# Fitting an antibody to a DUF3343 domain

How does an antibody grip a surface where charged and greasy side chains lie close together? Covering hydrocarbon is usually favorable, but stripping water from a charge is costly unless a partner takes its place. This site poses both problems, across helices, strands and loops.

The target is a DUF3343 domain-containing protein from Clostridia: MSIRYNLYITFPSIHDVLAMEKALKSVRDTSIRFEIVPTPQSLTKSCSSCIKTDEQNKGAILEIARKTHIPVTGVYLMEDKFS

The starting binder is an antibody Fv: VH: DVQLQESGPSLVKPSQTLSLTCSVTGDSISRNSWSWIRKFPGNRLEYMGYVFSKEFTYYNPSLKSRISITRDTSKNQYYLDLNSVTTEDTATYYCANYGFEYWGQGTLVTVSA VL: DIVLTQSPATLSVTPGNSVSLSCRASQSVIRFLHWYQQKSHESPRLLIKYVSNRISGIPSRFSGSGSGTDFTLSINSVETEDFGMYFCQQDLSNTQTFGGGTKLEIK

Predicted structure:
């Protein structure tokens, strides 16, 4: 795998980001690696913070948000280069 | 180095449950979502669903009342159970990781009386 | 469900020539569109993810383009090992779907 991709998941407000953080930390029998990061300038402006995670977690995060009724405003793919 | 291998019966009778196992080596199944896909005669592919955890599992709506995908992290295996099968469930069944970078070799399951 | 329509259903080509395979989505999948090859008696092989990003080890003669609803897989200078089935797939949401496939065969 020569290029690493990360997902940036955006929410209407910081309240939703923090609710999503709580939901992700509460998952049992597994773990999801994620970060709360400033929303990249090239993305929508629904909230100044978003969740960054590995591309393979997309399905799980969307299902968690659906079951916990946390609104998602966007899902974006960003290349992760070490430069 | 991630490898997936399907195992289970190749012949199942109508109305019974089709049960398959996917054995995973080279990665822990506890961190990611793991999928089942099937290919019908005529080359049509259908996404069946994935398991992430007991609470957060996705099933294709067309299969929702009949399908269960579960896992056993201590064996590094995950499973497909498809209830009440008919001849229309005859297909080659594949396990794959969520991103579909790694696939098992596939196992043909025939549903016949 | 998002329907992916691939065309043509069958494409006959002489090795050395170039081809383009089409995938149309019934609604926008943004860039969540991926391409797979499946040869006889083999499992699908991921070629390109996110429209245009070639997977490591895939020959550079494979390329992808498009956005939204219209996507193309291009194979420059087709080689004999390229014959087989090609599928597009979308995973915009958990309701994932595959196209019906294009068979690439020797002319």
């Amino acid at each position: 795998m020569s290029i690493r991709y990360n997902l940036y998941i955006t929410f209407p407000s910081i309240h939703d980001v923090l609710a999503m953080e709580k939901a992700l930390k509460s998952v049992r029998d597994t773990s999801i690696r994620f970060e709360i990061v400033p929303t990249p300038q090239s993305l929508t402006k629904s909230c100044s913070s978003c969740i960054k995670t590995d591309e393979q977690n997309k399905g799980a995060i969307l299902e968690i948000a659906r079951k916990t009724h946390i609104p998602v405003t966007g899902v974006y793919l960003m290349e992760d280069k070490f430069s | 180095d991630v490898q997936l291998q399907e195992s289970g019966p190749s012949l199942v009778k109508p109305s019974q449950t089709l049960s398959l196992t996917c054995s995973v080596t080279g990665d822990s199944i506890s961190r990611n979502s793991w999928s089942w896909i099937r290919k019908f005669p005529g080359n049509r592919l259908e996404y069946m669903g994935y398991v992430f955890s007991k609470e957060f599992t996705y099933y294709n709506p067309s299969l929702k009342s009949r399908i269960s995908i579960t896992r056993d992290t201590s064996k590094n295996q995950y499973y497909l159970d498809l209830n009440s099968v008919t001849t229309e469930d005859t297909a080659t069944y594949y396990c794959a990781n969520y991103g579909f970078e790694y696939w098992g070799q596939g196992t043909l399951v025939t549903v016949s009386a | 469900d998002i329907v992916l329509t691939q065309s043509p259903a069958t494409l006959s080509v002489t090795p050395g020539n170039s081809v383009s395979l089409s995938c149309r989505a019934s609604q926008s999948v943004i860039r969540f569109l991926h391409w797979y090859q499946q040869k006889s008696h083999e499992s699908p092989r991921l070629l390109i993810k996110y429209v245009s990003n070639r997977i490591s080890g895939i020959p550079s003669r494979f390329s992808g383009s498009g956005s939204g609803t219209d996507f193309t897989l291009s194979i420059n200078s087709v080689e004999t090992e390229d014959f087989g089935m090609y599928f597009c797939q979308q995973d915009l949401s958990n309701t994932q779907t595959f196209g019906g496939g294009t068979k690439l065969e020797i002319k």

Residues are numbered sequentially along each chain, not by an antibody convention. Every structure and outcome here is a computed prediction, and real binding may differ. Each mutant is compared with the reference, the best design so far.

## Contacts on both chains

What happens if we combine heavy-chain Arg31Lys, Phe56Tyr and Tyr98Arg with light-chain Lys49Arg? The mutant underperforms badly in silico and cannot be placed reliably on the target. In the reference, heavy-chain Tyr98 rests on target Gln56 and Gly59 and hydrogen-bonds to the Gly59 backbone, while light-chain Lys49 pairs with target Glu55. Arginine may suit either place poorly, but we cannot single out one replacement.

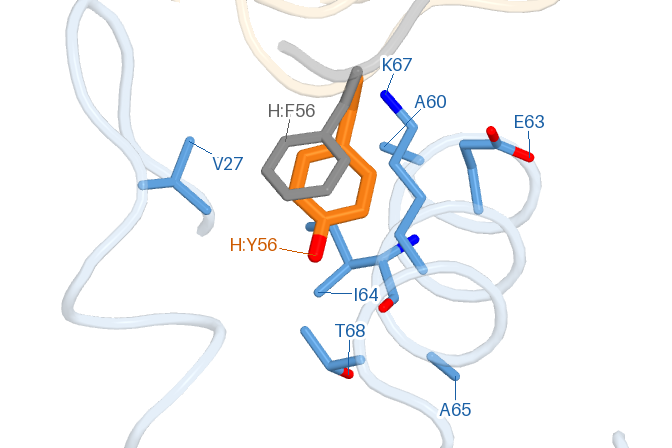
Heavy-chain Phe56Tyr is laid onto the reference pose near target Val27, Glu63, Ile64 and Lys67, with the old side chain gray, the new one orange and the target blue. These views use one predicted model apiece and draw its polar contacts as dashes; some don't hold up in repeat predictions, and the text doesn't count them.

What about heavy-chain Glu55Leu and Asn97Leu with light-chain Asn53Asp and Ser93Gly? This set also falls far short in silico, with no trustworthy binding mode. Light-chain Asn53 in the reference lies against target Tyr5 and hydrogen-bonds to it. Aspartate would bring a charge there and remove a hydrogen-bond donor, although the other replacements could equally be responsible.

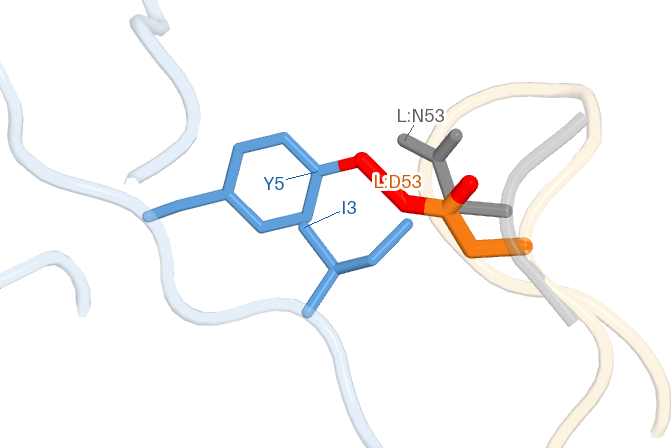
Light-chain Asn53Asp is shown with target Ile3 and Tyr5.

## The heavy-chain CDR-H2 loop

How does heavy-chain Phe56Tyr fare alone? It outperforms the reference in silico and takes its place. The ring still covers target Val27, Ile64 and Lys67, but no longer Glu63. No hydrogen bond appears for the added hydroxyl, so the contacts leave the gain unexplained. Evidently this replacement alone does not account for the first mutant's collapse.

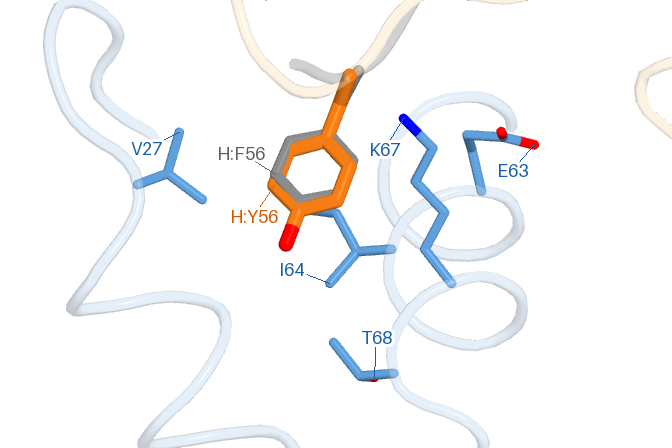
Heavy-chain Phe56Tyr is shown with target Val27, Glu63, Ile64 and Lys67.

And heavy-chain Tyr50Trp? In silico this mutant outperforms the reference, so we carry it forward. Tyrosine touches target Gly59 and hydrogen-bonds to its backbone. Tryptophan gives up that bond but spreads over Gly59, Ala60 and Glu63. Glycine and alanine leave a helix face flat and exposed, which plausibly suits the broader ring. Heavy-chain Lys54 also gains a backbone hydrogen bond with target Asp29.

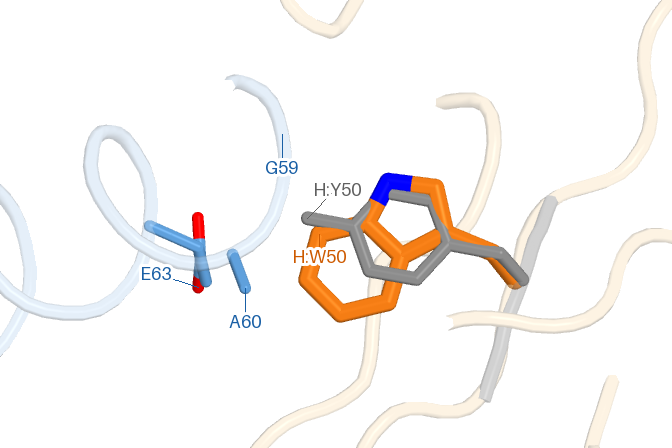
Heavy-chain Tyr50Trp is shown with target Gly59, Ala60 and Glu63.

## The heavy-chain CDR-H1 and CDR-H3 loops

Does the extra methyl group of heavy-chain Ser30Thr matter? The mutant runs level with the reference in silico and is not kept. Threonine preserves the backbone-to-backbone hydrogen bond with target Ser31 and adds contact with Asp29, while heavy-chain Asn32 bonds to target Gln56. Neither addition brings a clear benefit.

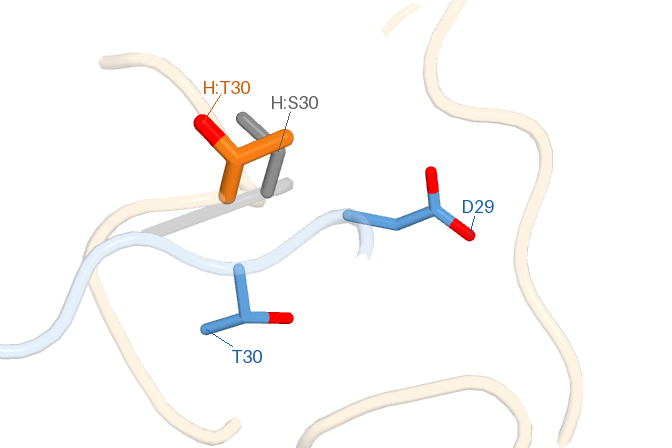
Heavy-chain Ser30Thr is shown with target Asp29 and Thr30.

What about an amide, with heavy-chain Ser30Asn? Again the in silico result is about even, and serine stays. The bond to target Ser31 persists, as we might expect when only main-chain atoms make it. Heavy-chain Lys54 loses its bond to target Asp29 at little apparent cost.

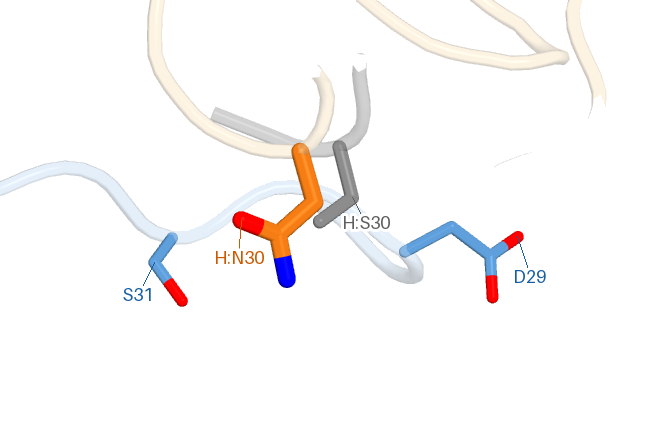
Heavy-chain Ser30Asn is shown with target Asp29 and Ser31.

Now, what does heavy-chain Gly99Phe do? It underperforms in silico. Glycine has no consistent contact with the target, whereas phenylalanine presses against target Glu55 and Gln56. Meanwhile heavy-chain Ser30 switches from target Ser31 to Thr30, and heavy-chain Lys54 lets go of target Asp29. The ring may shield polar groups from water without offering them a partner, or the loop may need glycine's flexibility.

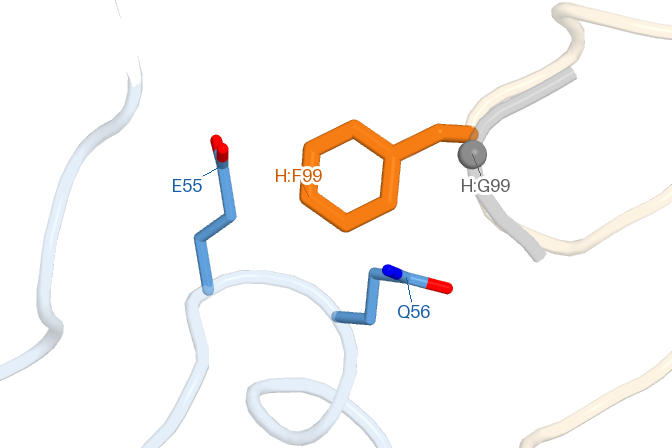
Heavy-chain Gly99Phe is shown with target Glu55 and Gln56.

## Around the light-chain CDR-L2 loop

Where does light-chain Asn53Met take us? It roughly matches the reference in silico, so asparagine remains. In the current reference, asparagine touches target Ser2 and hydrogen-bonds to the Ile3 backbone. Methionine instead leans on Tyr5, perhaps trading a polar bond for packing of similar worth.

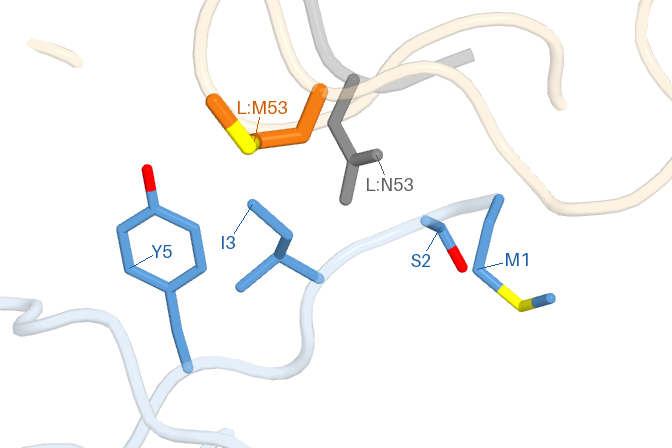
Light-chain Asn53Met is shown with target Ser2, Ile3 and Tyr5.

Suppose we make heavy-chain Glu55Ala and Tyr58Phe together with light-chain Asn53Thr and Leu92Glu? The combination outperforms the reference in silico, and all four replacements are carried forward. Light-chain Thr53 sits against target Ile3 and Tyr5 and hydrogen-bonds to Tyr5, combining packing with polarity. Nearby, light-chain Lys49 gains contact with target Tyr5 and a bond to the Ile3 backbone.

Heavy-chain Ala55 keeps the backbone bond to target Lys67, heavy-chain Phe58 makes no lasting target contact, and light-chain Glu92 only grazes target Lys58 and Leu62. Threonine is a tempting explanation, but nothing isolates its contribution.

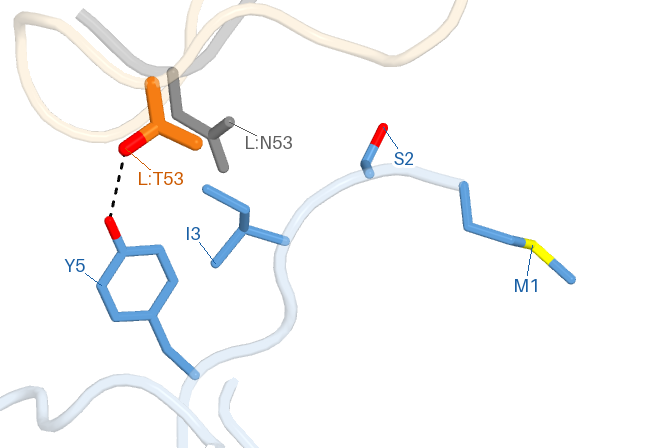
Light-chain Asn53Thr is shown with target Ser2, Ile3 and Tyr5.

## Across the heavy-chain and light-chain loops

Does heavy-chain Ser30Thr behave differently in this new setting? It neither outperforms nor underperforms appreciably in silico, and serine stays. The backbone bond to target Ser31 holds, and heavy-chain Asn32 again reaches target Gln56, to no evident advantage.

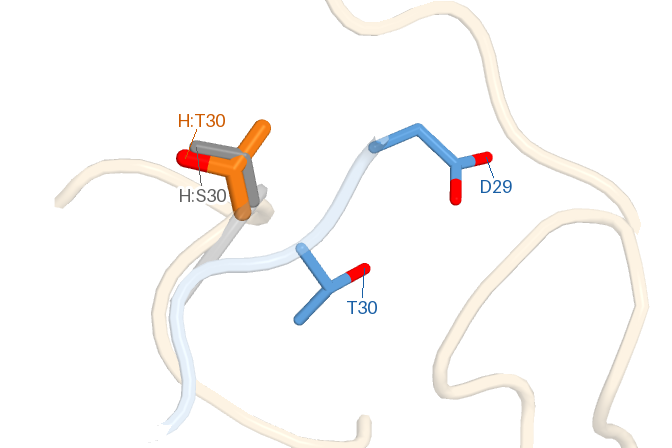
Heavy-chain Ser30Thr is shown with target Asp29 and Thr30.

What follows from heavy-chain Ser30Leu and Ser33Ala plus light-chain Tyr50Glu and Ser93Asn? The mutant underperforms severely in silico, and its position on the target becomes uncertain. In the reference, light-chain Tyr50 lies against target Tyr5, Glu55 and Leu77 and hydrogen-bonds to Glu55. Glutamate would remove the ring and set like charges together. That is a likely cause, though untested alone.

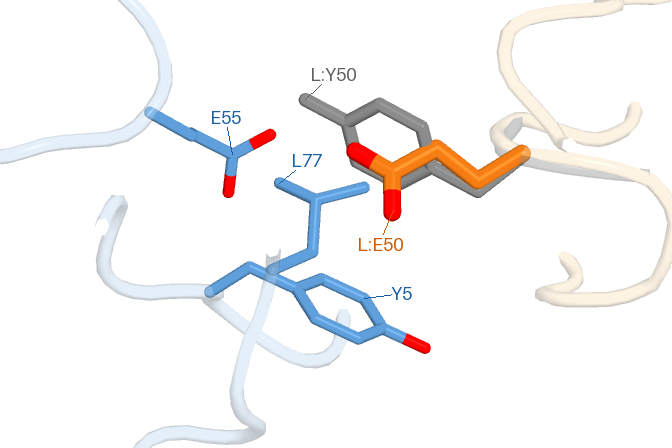
Light-chain Tyr50Glu is laid onto the reference pose beside target Tyr5, Glu55 and Leu77.

How about heavy-chain Trp50Tyr with light-chain Phe32Ile, Tyr50Asn and Ser56Asp? Together they underperform by a wide margin in silico. Heavy-chain Tyr50 regains its bond to target Gly59 but abandons Ala60 and Glu63. On the light chain, Ile32 still touches target Lys58 and Leu77, while Asn50 keeps only target Leu77. Light-chain Asp56 merely brushes target Ser2, where serine makes a backbone hydrogen bond and also touches Met1. The earlier comparison at heavy-chain position 50 suggests that the reversal contributes, and the light-chain losses probably add to it.

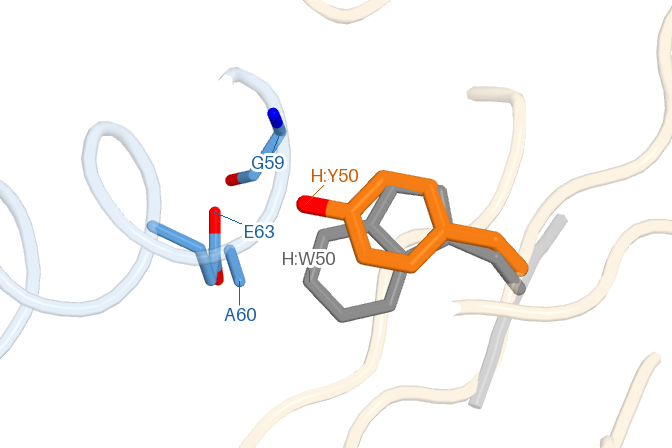
Heavy-chain Trp50Tyr is shown with target Gly59, Ala60 and Glu63.

What does heavy-chain Tyr56Gln change? The mutant underperforms the reference in silico. Glutamine keeps contact with target Ile64 but loses Val27 and Lys67. Hydrogen bonds from heavy-chain Phe52 to target Thr30 and from heavy-chain Arg71 to the target's Asp29 backbone also disappear. Since both phenylalanine and tyrosine span this patch, a ring seems to suit its hydrocarbon surface, which includes the stem of the lysine.

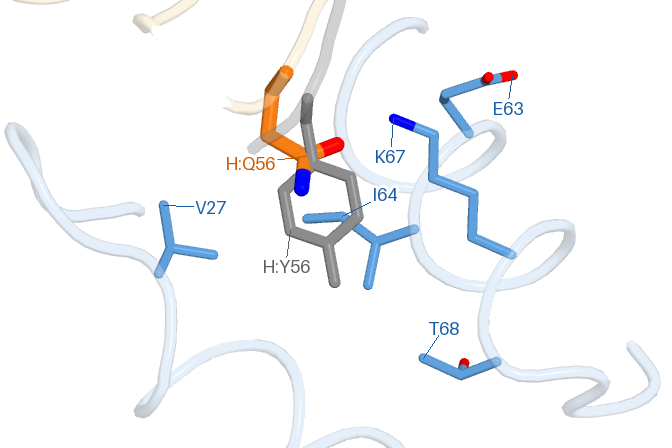
Heavy-chain Tyr56Gln is shown with target Val27, Ile64 and Lys67.

## The light chain beside the target's strands

What is the effect of light-chain Phe32Val? It underperforms sharply in silico, leaving no dependable model of the complex. Phenylalanine bridges target Lys58 and Leu77, and valine is probably too short to do so. Isoleucine reaches both, but we have seen it only in a mutant that fares poorly, so we cannot call it a safe substitute.

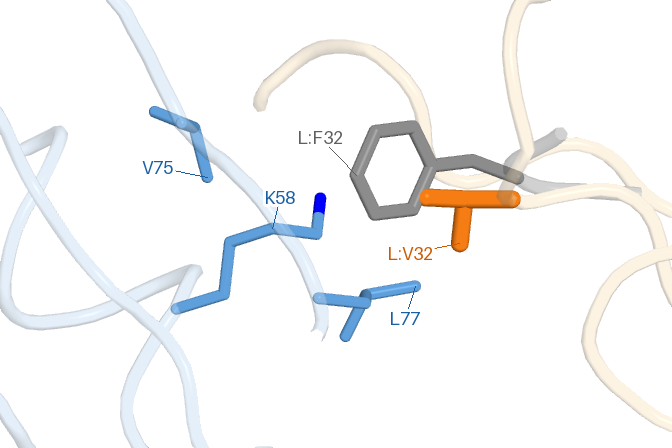
Light-chain Phe32Val is laid onto the reference pose near target Lys58, Val75 and Leu77.

And a framework replacement, light-chain Lys49Ile? In silico, the mutant underperforms heavily. Lysine lies along target Tyr5, hydrogen-bonds to the Ile3 backbone and forms a salt bridge with Glu55. Isoleucine maintains no target contact. Reach and positive charge both seem to matter here, and this replacement removes them together.

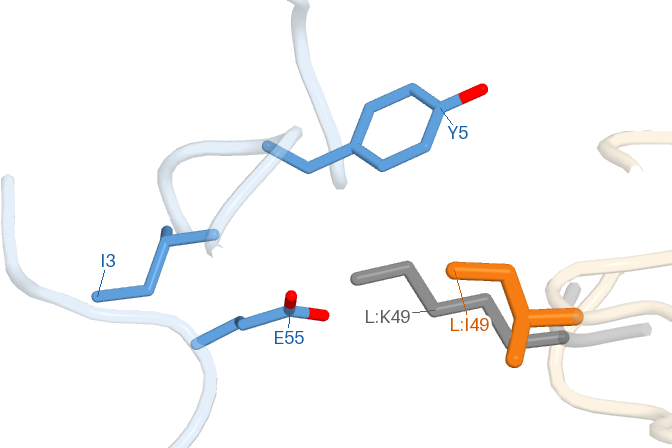
Light-chain Lys49Ile is shown with target Ile3, Tyr5 and Glu55.

## The assembled interface

The best design carries heavy-chain Tyr50Trp, Glu55Ala, Phe56Tyr and Tyr58Phe with light-chain Asn53Thr and Leu92Glu. It far outperforms the start in silico, and its interface is predicted with confidence.

Its sequence is: VH: DVQLQESGPSLVKPSQTLSLTCSVTGDSISRNSWSWIRKFPGNRLEYMGWVFSKAYTFYNPSLKSRISITRDTSKNQYYLDLNSVTTEDTATYYCANYGFEYWGQGTLVTVSA VL: DIVLTQSPATLSVTPGNSVSLSCRASQSVIRFLHWYQQKSHESPRLLIKYVSTRISGIPSRFSGSGSGTDFTLSINSVETEDFGMYFCQQDESNTQTFGGGTKLEIK

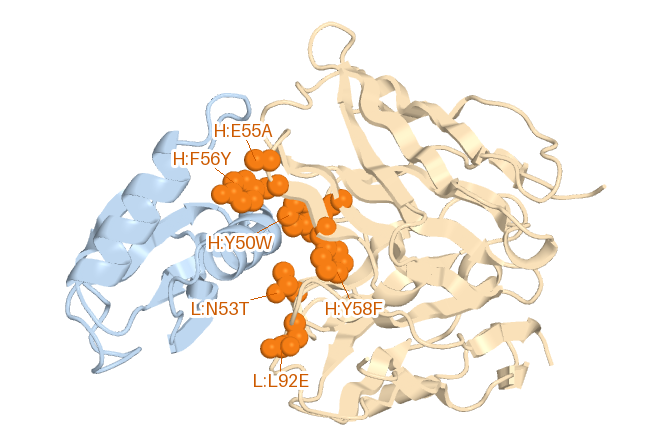
The final complex has the target in pale blue, the binder in pale orange and the side chains that differ from the start as orange spheres.

So what does this target want? The predictions favor aromatic cover on its helices: heavy-chain Trp50 over target Gly59 and Ala60, and heavy-chain Tyr56 across target Val27, Ile64 and Lys67. On the light chain, they favor Phe32 between target Lys58 and Leu77, and the long, positive Lys49 beside target Glu55. Heavy-chain Phe52 and Tyr98 and light-chain Tyr50 also carry the modelled interface, though none is tested alone.

Heavy-chain position 30 accepts serine, threonine or asparagine. Light-chain position 53 accepts asparagine or methionine, and holds threonine in the best design. The predictions argue against shrinking the contact rings, putting a bulky ring at heavy-chain position 99, or leaving target Glu55 without its positive partner.